Interviewer: The target is a DUF1059 domain-containing protein from Acidobacteriota: MLCFMRRFTMARVLYCNDLVPGCTFEARGDSDEEILAEFADHVSTAHGMANISDGVMEMVCKAIHEEVRVRSRAAGA

The starting antibody Fv, numbered sequentially along each chain, is: VH: QVQLQQSGAELVRPGTSVKVSCKASGYTSVLEYIEWIKQRPGQGLEWIGVILLSSGFTNYNEKFRVKATLTADKSSSTAYMQLSSLTSDDSAVYFCARDDYHYWGQGTLVTVSA VL: DIVMTQAAPSVPVTPGESVSISCRSSKSYLNIYGYDLIFWFLQRPGQSPQVLIYRASQRASGVPDRFSGSGSGTAFTLRISRVEAEDVGVYYCMQSTQFPYTFGSGTRLEIK

In silico complex, binder last:
Amino acid sequence: MLCFMRRFTMARVLYCNDLVPGCTFEARGDSDEEILAEFADHVSTAHGMANISDGVMEMVCKAIHEEVRVRSRAAGA
Amino acid sequence: QVQLQQSGAELVRPGTSVKVSCKASGYTSVLEYIEWIKQRPGQGLEWIGVILLSSGFTNYNEKFRVKATLTADKSSSTAYMQLSSLTSDDSAVYFCARDDYHYWGQGTLVTVSA
Amino acid sequence: DIVMTQAAPSVPVTPGESVSISCRSSKSYLNIYGYDLIFWFLQRPGQSPQVLIYRASQRASGVPDRFSGSGSGTAFTLRISRVEAEDVGVYYCMQSTQFPYTFGSGTRLEIK
């Protein structure tokens, strides 16, 4: 699972919009488990889904993107 | 309570396309999905792929990625599978399923004959 | 792809006896929460498959307790105690931990 080399921390993000068009929620974290926990809480409160089945969970995991955090680099000035 | 009703049997010629439907009733989840499974006569089961009805998000078995196209109409809770460039190897019963396979459609027989 | 192997293509059984059906996976994977995502299905003649067991050992709703699943890692077993005539059909195992999901080749249960 270790896929980054140097310089950047490989953060992960899940866009709710990719699964529920029109929803602007994003879940971010350092692990898929953290992102899934944030997403589960979001869909429970915003979309009325009290539980996520195993099938939905596997699909959500496949929708998670890796994100390169370039803008957080310090400017020289 | 959830029921999956599939479209009727198809008798088609090689080289043509066919579109099978799977309509869900009792659908209430924002993250509803349909999986498709192939069974050739007297043979086992093969997973084709899955589609999320809300967004059209899909994942395919690479074996079927060119053969099958999954689409959905979320307003009617209907998933579709189009099979292209049909050959005799495509003759099978095609099932849809959802909710960790707790619900299955009745199957759609596709027969490809010269 | 994960290969699911059911070594026995058929198993004869006398009603009232118990039987075990084996399934092995080519890899051992757990989902993010540490479950073996292994299913067992029964397909009766002329019918759609029905789920009997999910997560290797959990019975689906409405499935009698004479059906039980066990195993972990790469080796899984479906046990049917006190077999009844209605249990005739083909039993499939399936993994859903990694796309593409894959089925075993099936084991036919036949009443002697």

Designer: Every structure and binding outcome here is a computer model's prediction, not a measurement.

Interviewer: The first trial pairs heavy L52V, in CDR-H2, with light S96G, in CDR-L3. What happens?

Designer: The pair is predicted to be very damaging, so the start remains the parent sequence. Heavy L52 rests against target L19 and M59, while light S96 only grazes target E58. The variant cannot be placed reliably on the target. Valine may be too short for that hydrophobic patch, or glycine may loosen its loop, but the effects cannot be separated.

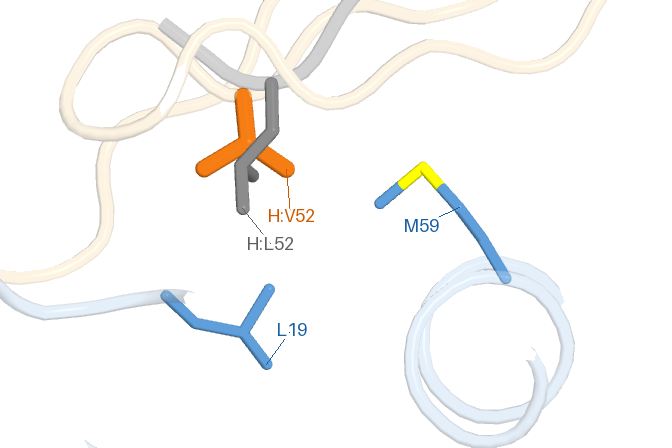
Heavy L52V is shown with the old side chain gray, the new one orange, and target L19 and M59 blue. These views use one predicted model apiece and draw its polar contacts as dashes; some don't hold up in repeat predictions, and the text doesn't count them.

Interviewer: What about light Q98R, in CDR-L3?

Designer: It is predicted to be tolerated, with no real gain, and is not kept. Neither side chain makes lasting contact with the target. The pose does move: light Y33 reaches target A40 and light R55 hydrogen-bonds to target N51, while heavy L31 leaves target F39 and V56. Gains and losses may roughly cancel.

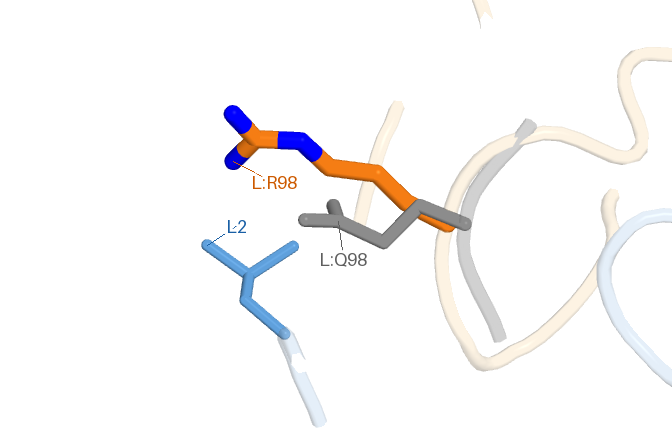
Light Q98R appears with target L2, the old binder laid onto the new pose.

Interviewer: How does heavy Y33W, in CDR-H1, fare?

Designer: The variant is predicted to bind far worse and is dropped. The tyrosine lies against target G55, V56 and M59, whereas tryptophan yields no dependable pose. Its larger double ring probably does not fit against this stretch of helix.

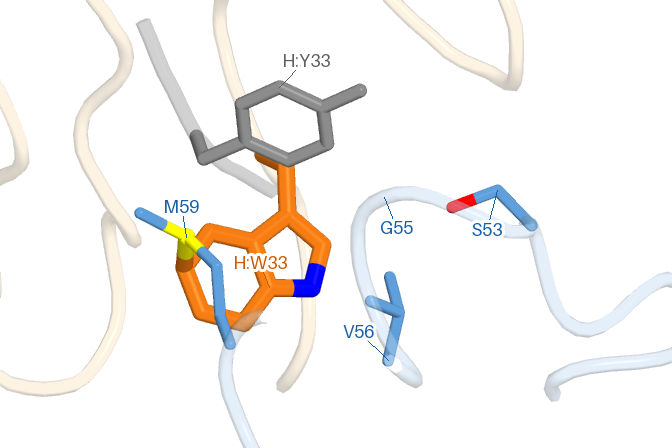
Heavy Y33W is shown with target S53, G55, V56 and M59.

Interviewer: And heavy S29D, in CDR-H1, together with light Y33R, in CDR-L1?

Designer: Together they are predicted to improve binding, and both enter the parent sequence. Heavy S29 only brushes target M49, while aspartate packs against it. Light R33 lies against target M57, as the tyrosine did. Arginine's long stem can cover a methionine, and its charge may suit this acidic target, but neither substitution can take the credit alone.

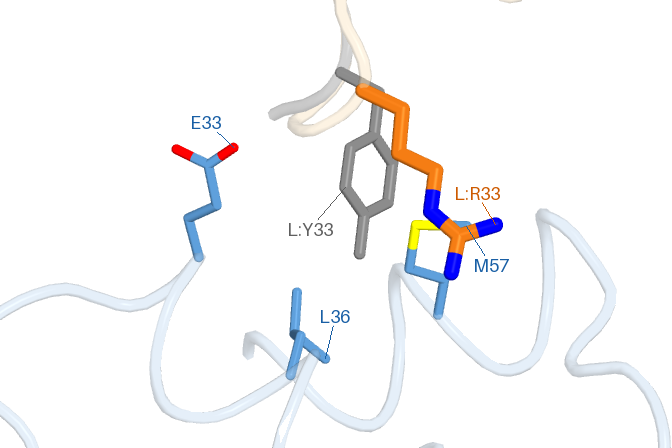
Light Y33R is drawn with target E33, L36 and M57.

Interviewer: What does heavy S54A do in CDR-H2?

Designer: It is predicted to be advantageous and is carried forward. Serine hydrogen-bonds to the backbone of target L19; alanine gives up that bond and just skims target L19 and P21. The contacts alone do not explain the gain. Perhaps a methyl group is easier to bury than a hydroxyl beside these nonpolar residues.

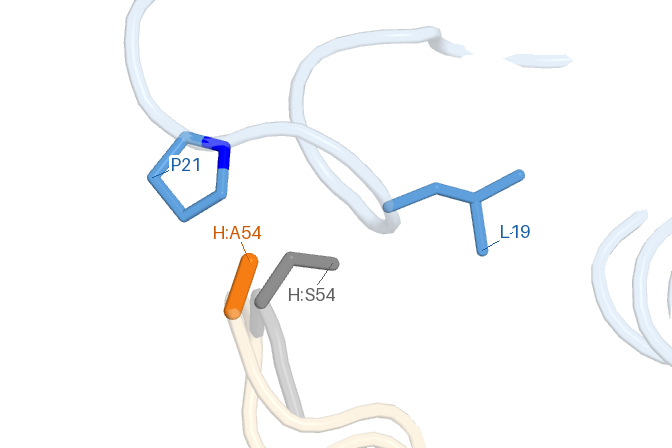
Heavy S54A appears with target L19 and P21.

Interviewer: What comes of heavy L52F with light N31K, in CDR-L1?

Designer: This variant is predicted to bind more weakly, so the parent sequence stands. Heavy L52 now contacts target L19, and phenylalanine reaches target M59 too. Light K31 loses the asparagine's faint contact with target M57 and E58. The pose shifts, taking heavy V50 off target M59 and moving the hydrogen bond of heavy S55 from the backbone of target D18 to that of L19. The ring may crowd its neighbours, though the lysine could also be responsible.

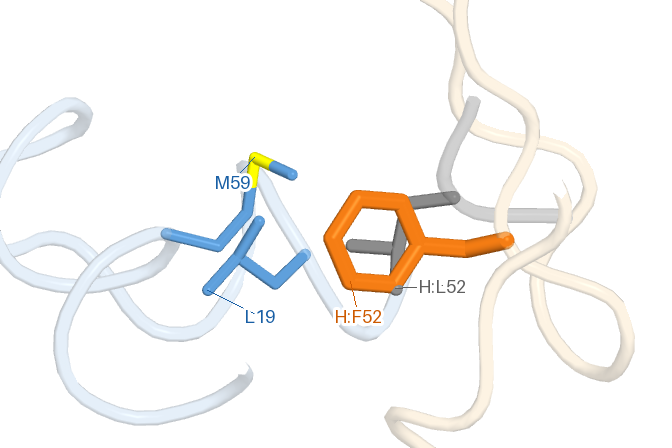
Heavy L52F is shown with target L19 and M59.

Interviewer: What is the prediction for heavy D100Y, in CDR-H3?

Designer: It is predicted to impair binding severely and is discarded. The aspartate sits against target D54 and hydrogen-bonds to the backbone of target D54 and G55; with tyrosine, no reliable pose emerges. Two nearby negative charges look unfavourable, but a carboxylate is well suited to accepting backbone hydrogen bonds near the start of a helix, which probably outweighs the repulsion.

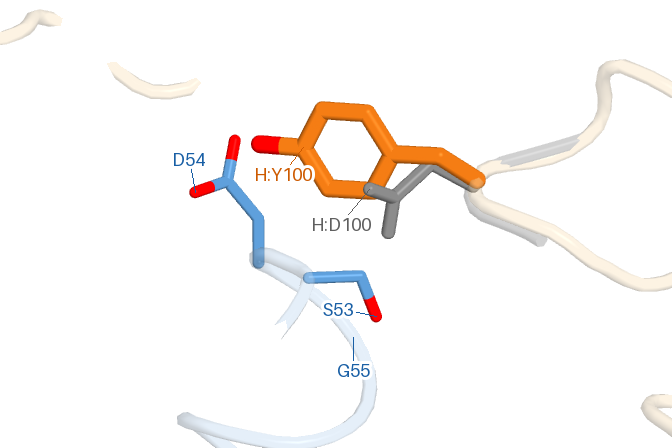
Heavy D100Y is drawn with target S53, D54 and G55, the variant laid onto the earlier design's pose.

Interviewer: How about heavy D29F with light Y35N, in CDR-L1?

Designer: That design is predicted to bind much worse, and neither substitution stays. Heavy F29 loses the aspartate's contact with target M49. Light Y35 both packs against target D54 and hydrogen-bonds to it, while the shorter asparagine does neither. Heavy D100 also stops packing against target D54. Losses at either site could account for the result.

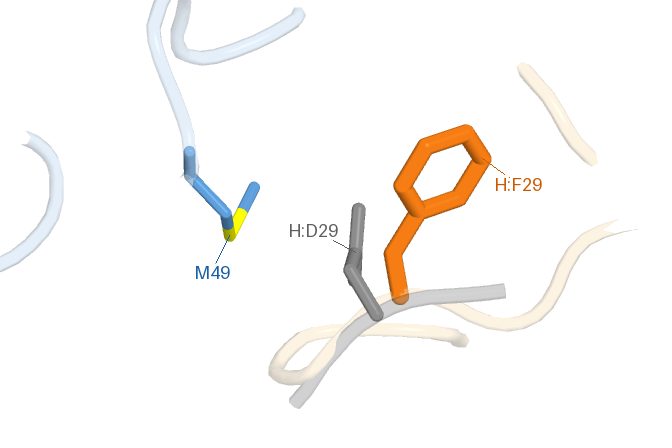
Heavy D29F appears with target M49.

Interviewer: And light R55Y, in CDR-L2?

Designer: This substitution is predicted to be highly damaging and is left out. Arginine forms a salt bridge with target D54, and the tyrosine variant has no convincing placement. A neutral ring cannot replace that charge pair, which may also help offset the repulsion between target D54 and heavy D100.

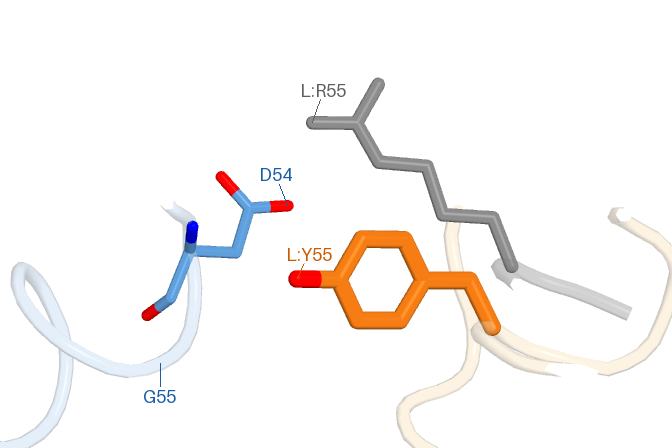
Light R55Y is shown with target D54 and G55.

Interviewer: What does light Q98R do in the current parent sequence?

Designer: Again the variant is predicted to bind about as well, and glutamine stays. Neither residue engages the target steadily. Light R33 gains a hydrogen bond to the backbone of target I52, without evident benefit.

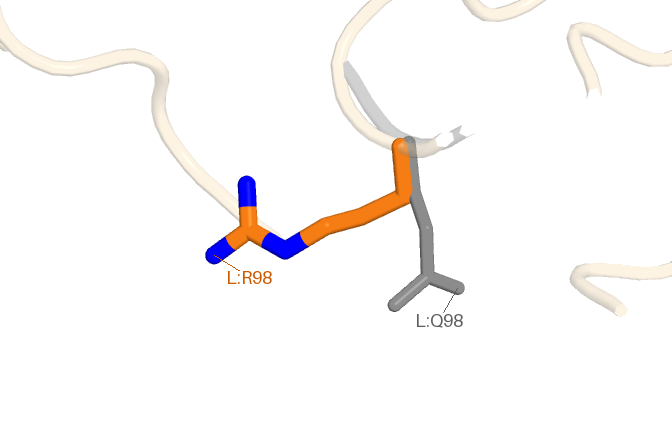
Light Q98R is shown with no target residue close enough to draw.

Interviewer: What happens when heavy D29F comes with light R55K?

Designer: The combination is predicted to impair binding greatly and is not adopted. In a shifted pose, heavy F29 trades target M49 for V20, G22, C23 and H47, with a backbone hydrogen bond to that histidine. Heavy V30 meanwhile loses target V20 and H47, so the ring seems to displace a neighbour. Light K55 hydrogen-bonds to target N51 in place of the salt bridge to target D54. Keeping the positive charge does not preserve the bridge here.

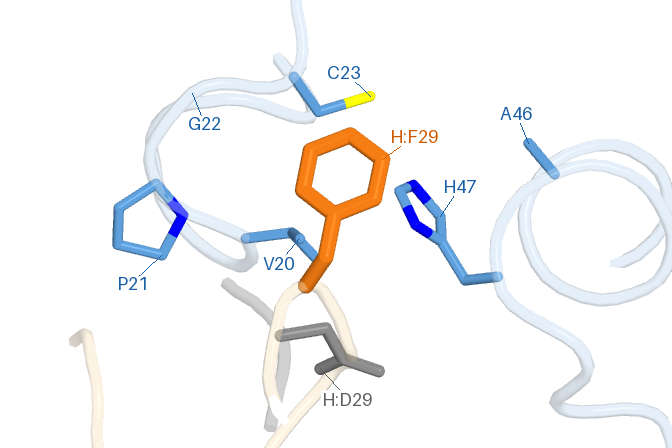
Heavy D29F appears with target V20, P21, G22, C23, A46 and H47, the old binder laid onto the new pose.

Interviewer: How does light N31V fare?

Designer: It is predicted to be damaging, so asparagine remains. Its slight contact with target M57 and E58 disappears with valine. Elsewhere, light Y101 gains target E58 and heavy L31 loses target L19. A small, neutral polar residue may suit this loop better, although such faint contacts explain little.

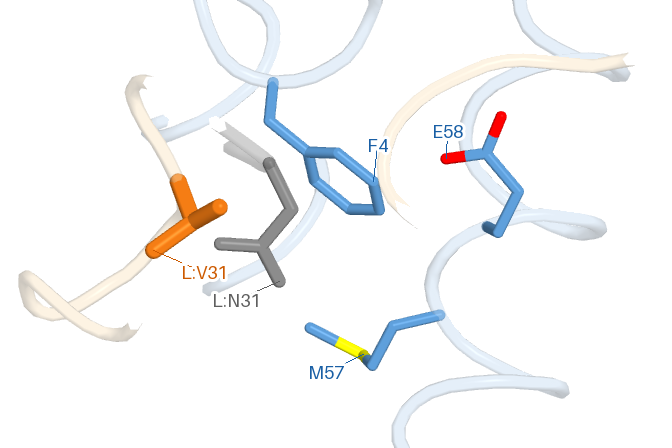
Light N31V is drawn with target F4, M57 and E58.

Interviewer: What about heavy D29S combined with light R33F?

Designer: The variant is predicted to bind far more weakly and is set aside. Heavy S29 still packs against target M49, but light F33 only grazes target M57, where arginine lay firmly. New contacts, from heavy Y33 to target S53 and light Y29 to target L2, do not compensate. Each substitution removes a charge, and either loss could matter.

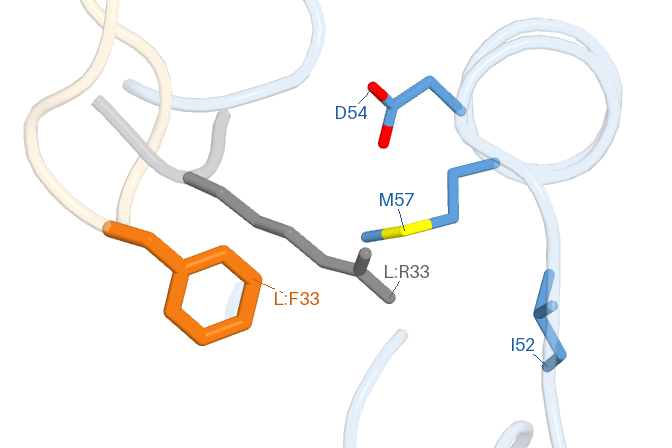
Light R33F is shown with target I52, D54 and M57.

Interviewer: And heavy D29S with light Q58N, in CDR-L2?

Designer: These are predicted to be very damaging together, leaving the parent sequence unchanged. Serine retains only a glancing contact with target M49, while light position 58 has no stable target contact before or after. That points toward the loss of heavy D29, but the contact change is small for so large an effect, and an indirect role for light Q58N remains possible.

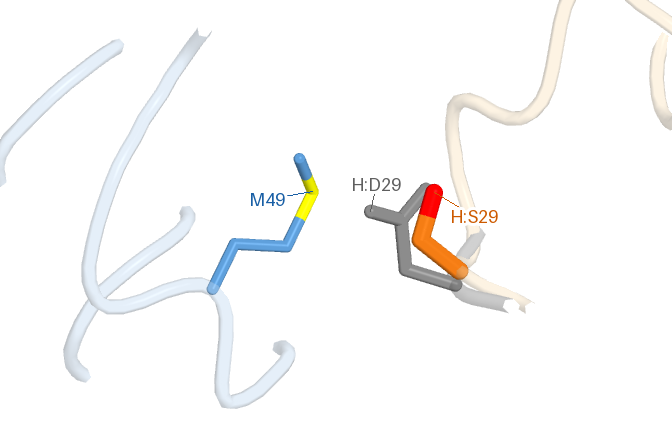
Heavy D29S appears with target M49.

Interviewer: What does light L37V do in CDR-L1?

Designer: With valine the design is predicted to bind more tightly, and it becomes the parent sequence. Leucine presses against target D54 and E58, whereas valine leaves the glutamate and scarcely reaches the aspartate. Light N31 now settles against target M57. A smaller hydrophobic group may relieve crowding and leave the two carboxylates freer to meet water or polar partners.

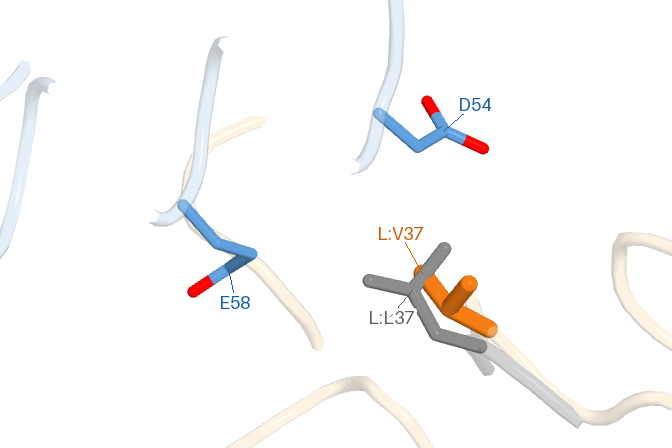
Light L37V is drawn with target D54 and E58.

Interviewer: What happens with light R33F on its own?

Designer: It is predicted to impair binding sharply, so arginine stays. Phenylalanine still contacts target M57, but neighbouring light I32 loses target M57 and C61. This trial isolates the value of light R33. Its charge or flexibility may position the loop in a way that an aromatic ring does not.

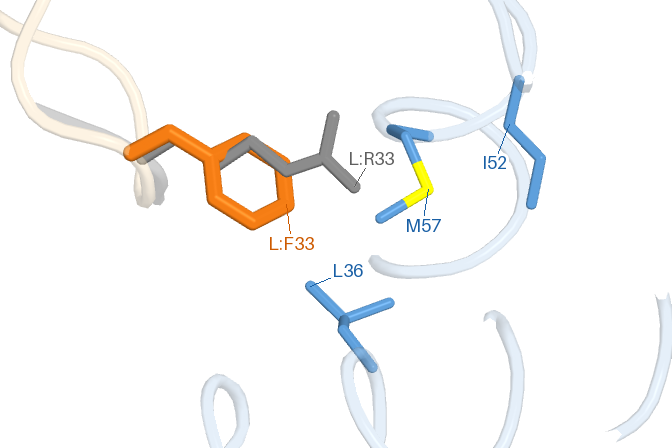
Light R33F is shown with target L36, I52 and M57.

Interviewer: And light S96A?

Designer: Alanine is predicted to be tolerated, but brings no clear advantage and is not kept. Both residues merely brush target E58, suggesting that the hydroxyl contributes little.

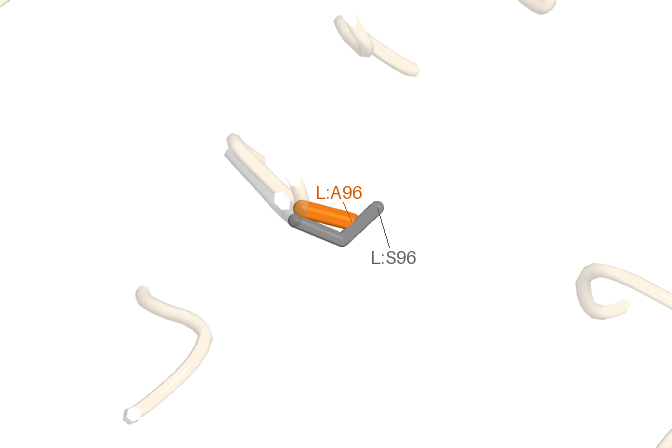
Light S96A is shown with no target residue near enough to draw.

Interviewer: Which design is best overall?

Designer: The one carrying heavy S29D and S54A with light Y33R and L37V. It is predicted to bind far better than the start, with a confidently modelled interface: VH: QVQLQQSGAELVRPGTSVKVSCKASGYTDVLEYIEWIKQRPGQGLEWIGVILLASGFTNYNEKFRVKATLTADKSSSTAYMQLSSLTSDDSAVYFCARDDYHYWGQGTLVTVSA VL: DIVMTQAAPSVPVTPGESVSISCRSSKSYLNIRGYDVIFWFLQRPGQSPQVLIYRASQRASGVPDRFSGSGSGTAFTLRISRVEAEDVGVYYCMQSTQFPYTFGSGTRLEIK

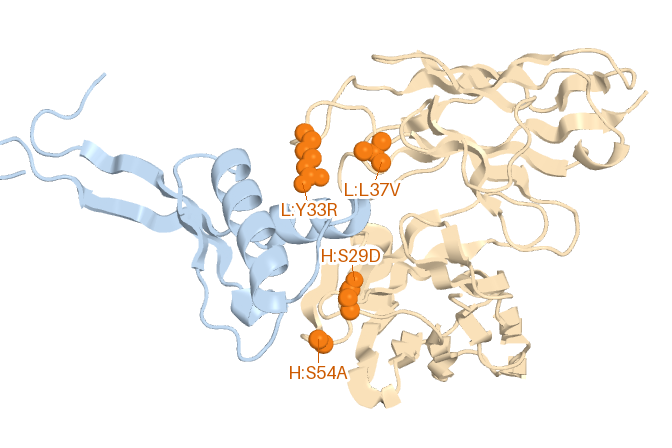
The whole final complex shows the target pale blue, the binder pale orange, and side chains that differ from the start as orange spheres.

Interviewer: So what does this target want from a binder?

Designer: The predictions favor closely fitted nonpolar side chains over target L19, V20, M49, V56 and M59. Heavy V30, L31, Y33, V50, L52 and F57 cover that surface. Of these, only heavy positions 33 and 52 are varied: tyrosine is strongly preferred to tryptophan at the first, and leucine looks safest at the second, though its replacements come only in pairs.

Around target D54, they favor precise polar partners: heavy D100 for the backbone, light R55 for the salt bridge and probably light Y35 for a hydrogen bond. Near target M57, they prefer arginine at light 33 and asparagine at light 31. Aspartate looks best at heavy 29, again on paired evidence alone. Alanine at heavy 54 and valine at light 37 are favored even though they give up contacts.

The predictions argue against aromatic rings in place of heavy D100, light R55 or light R33, and against adding contacts for their own sake, since a variant that gains some is not always predicted to bind more tightly.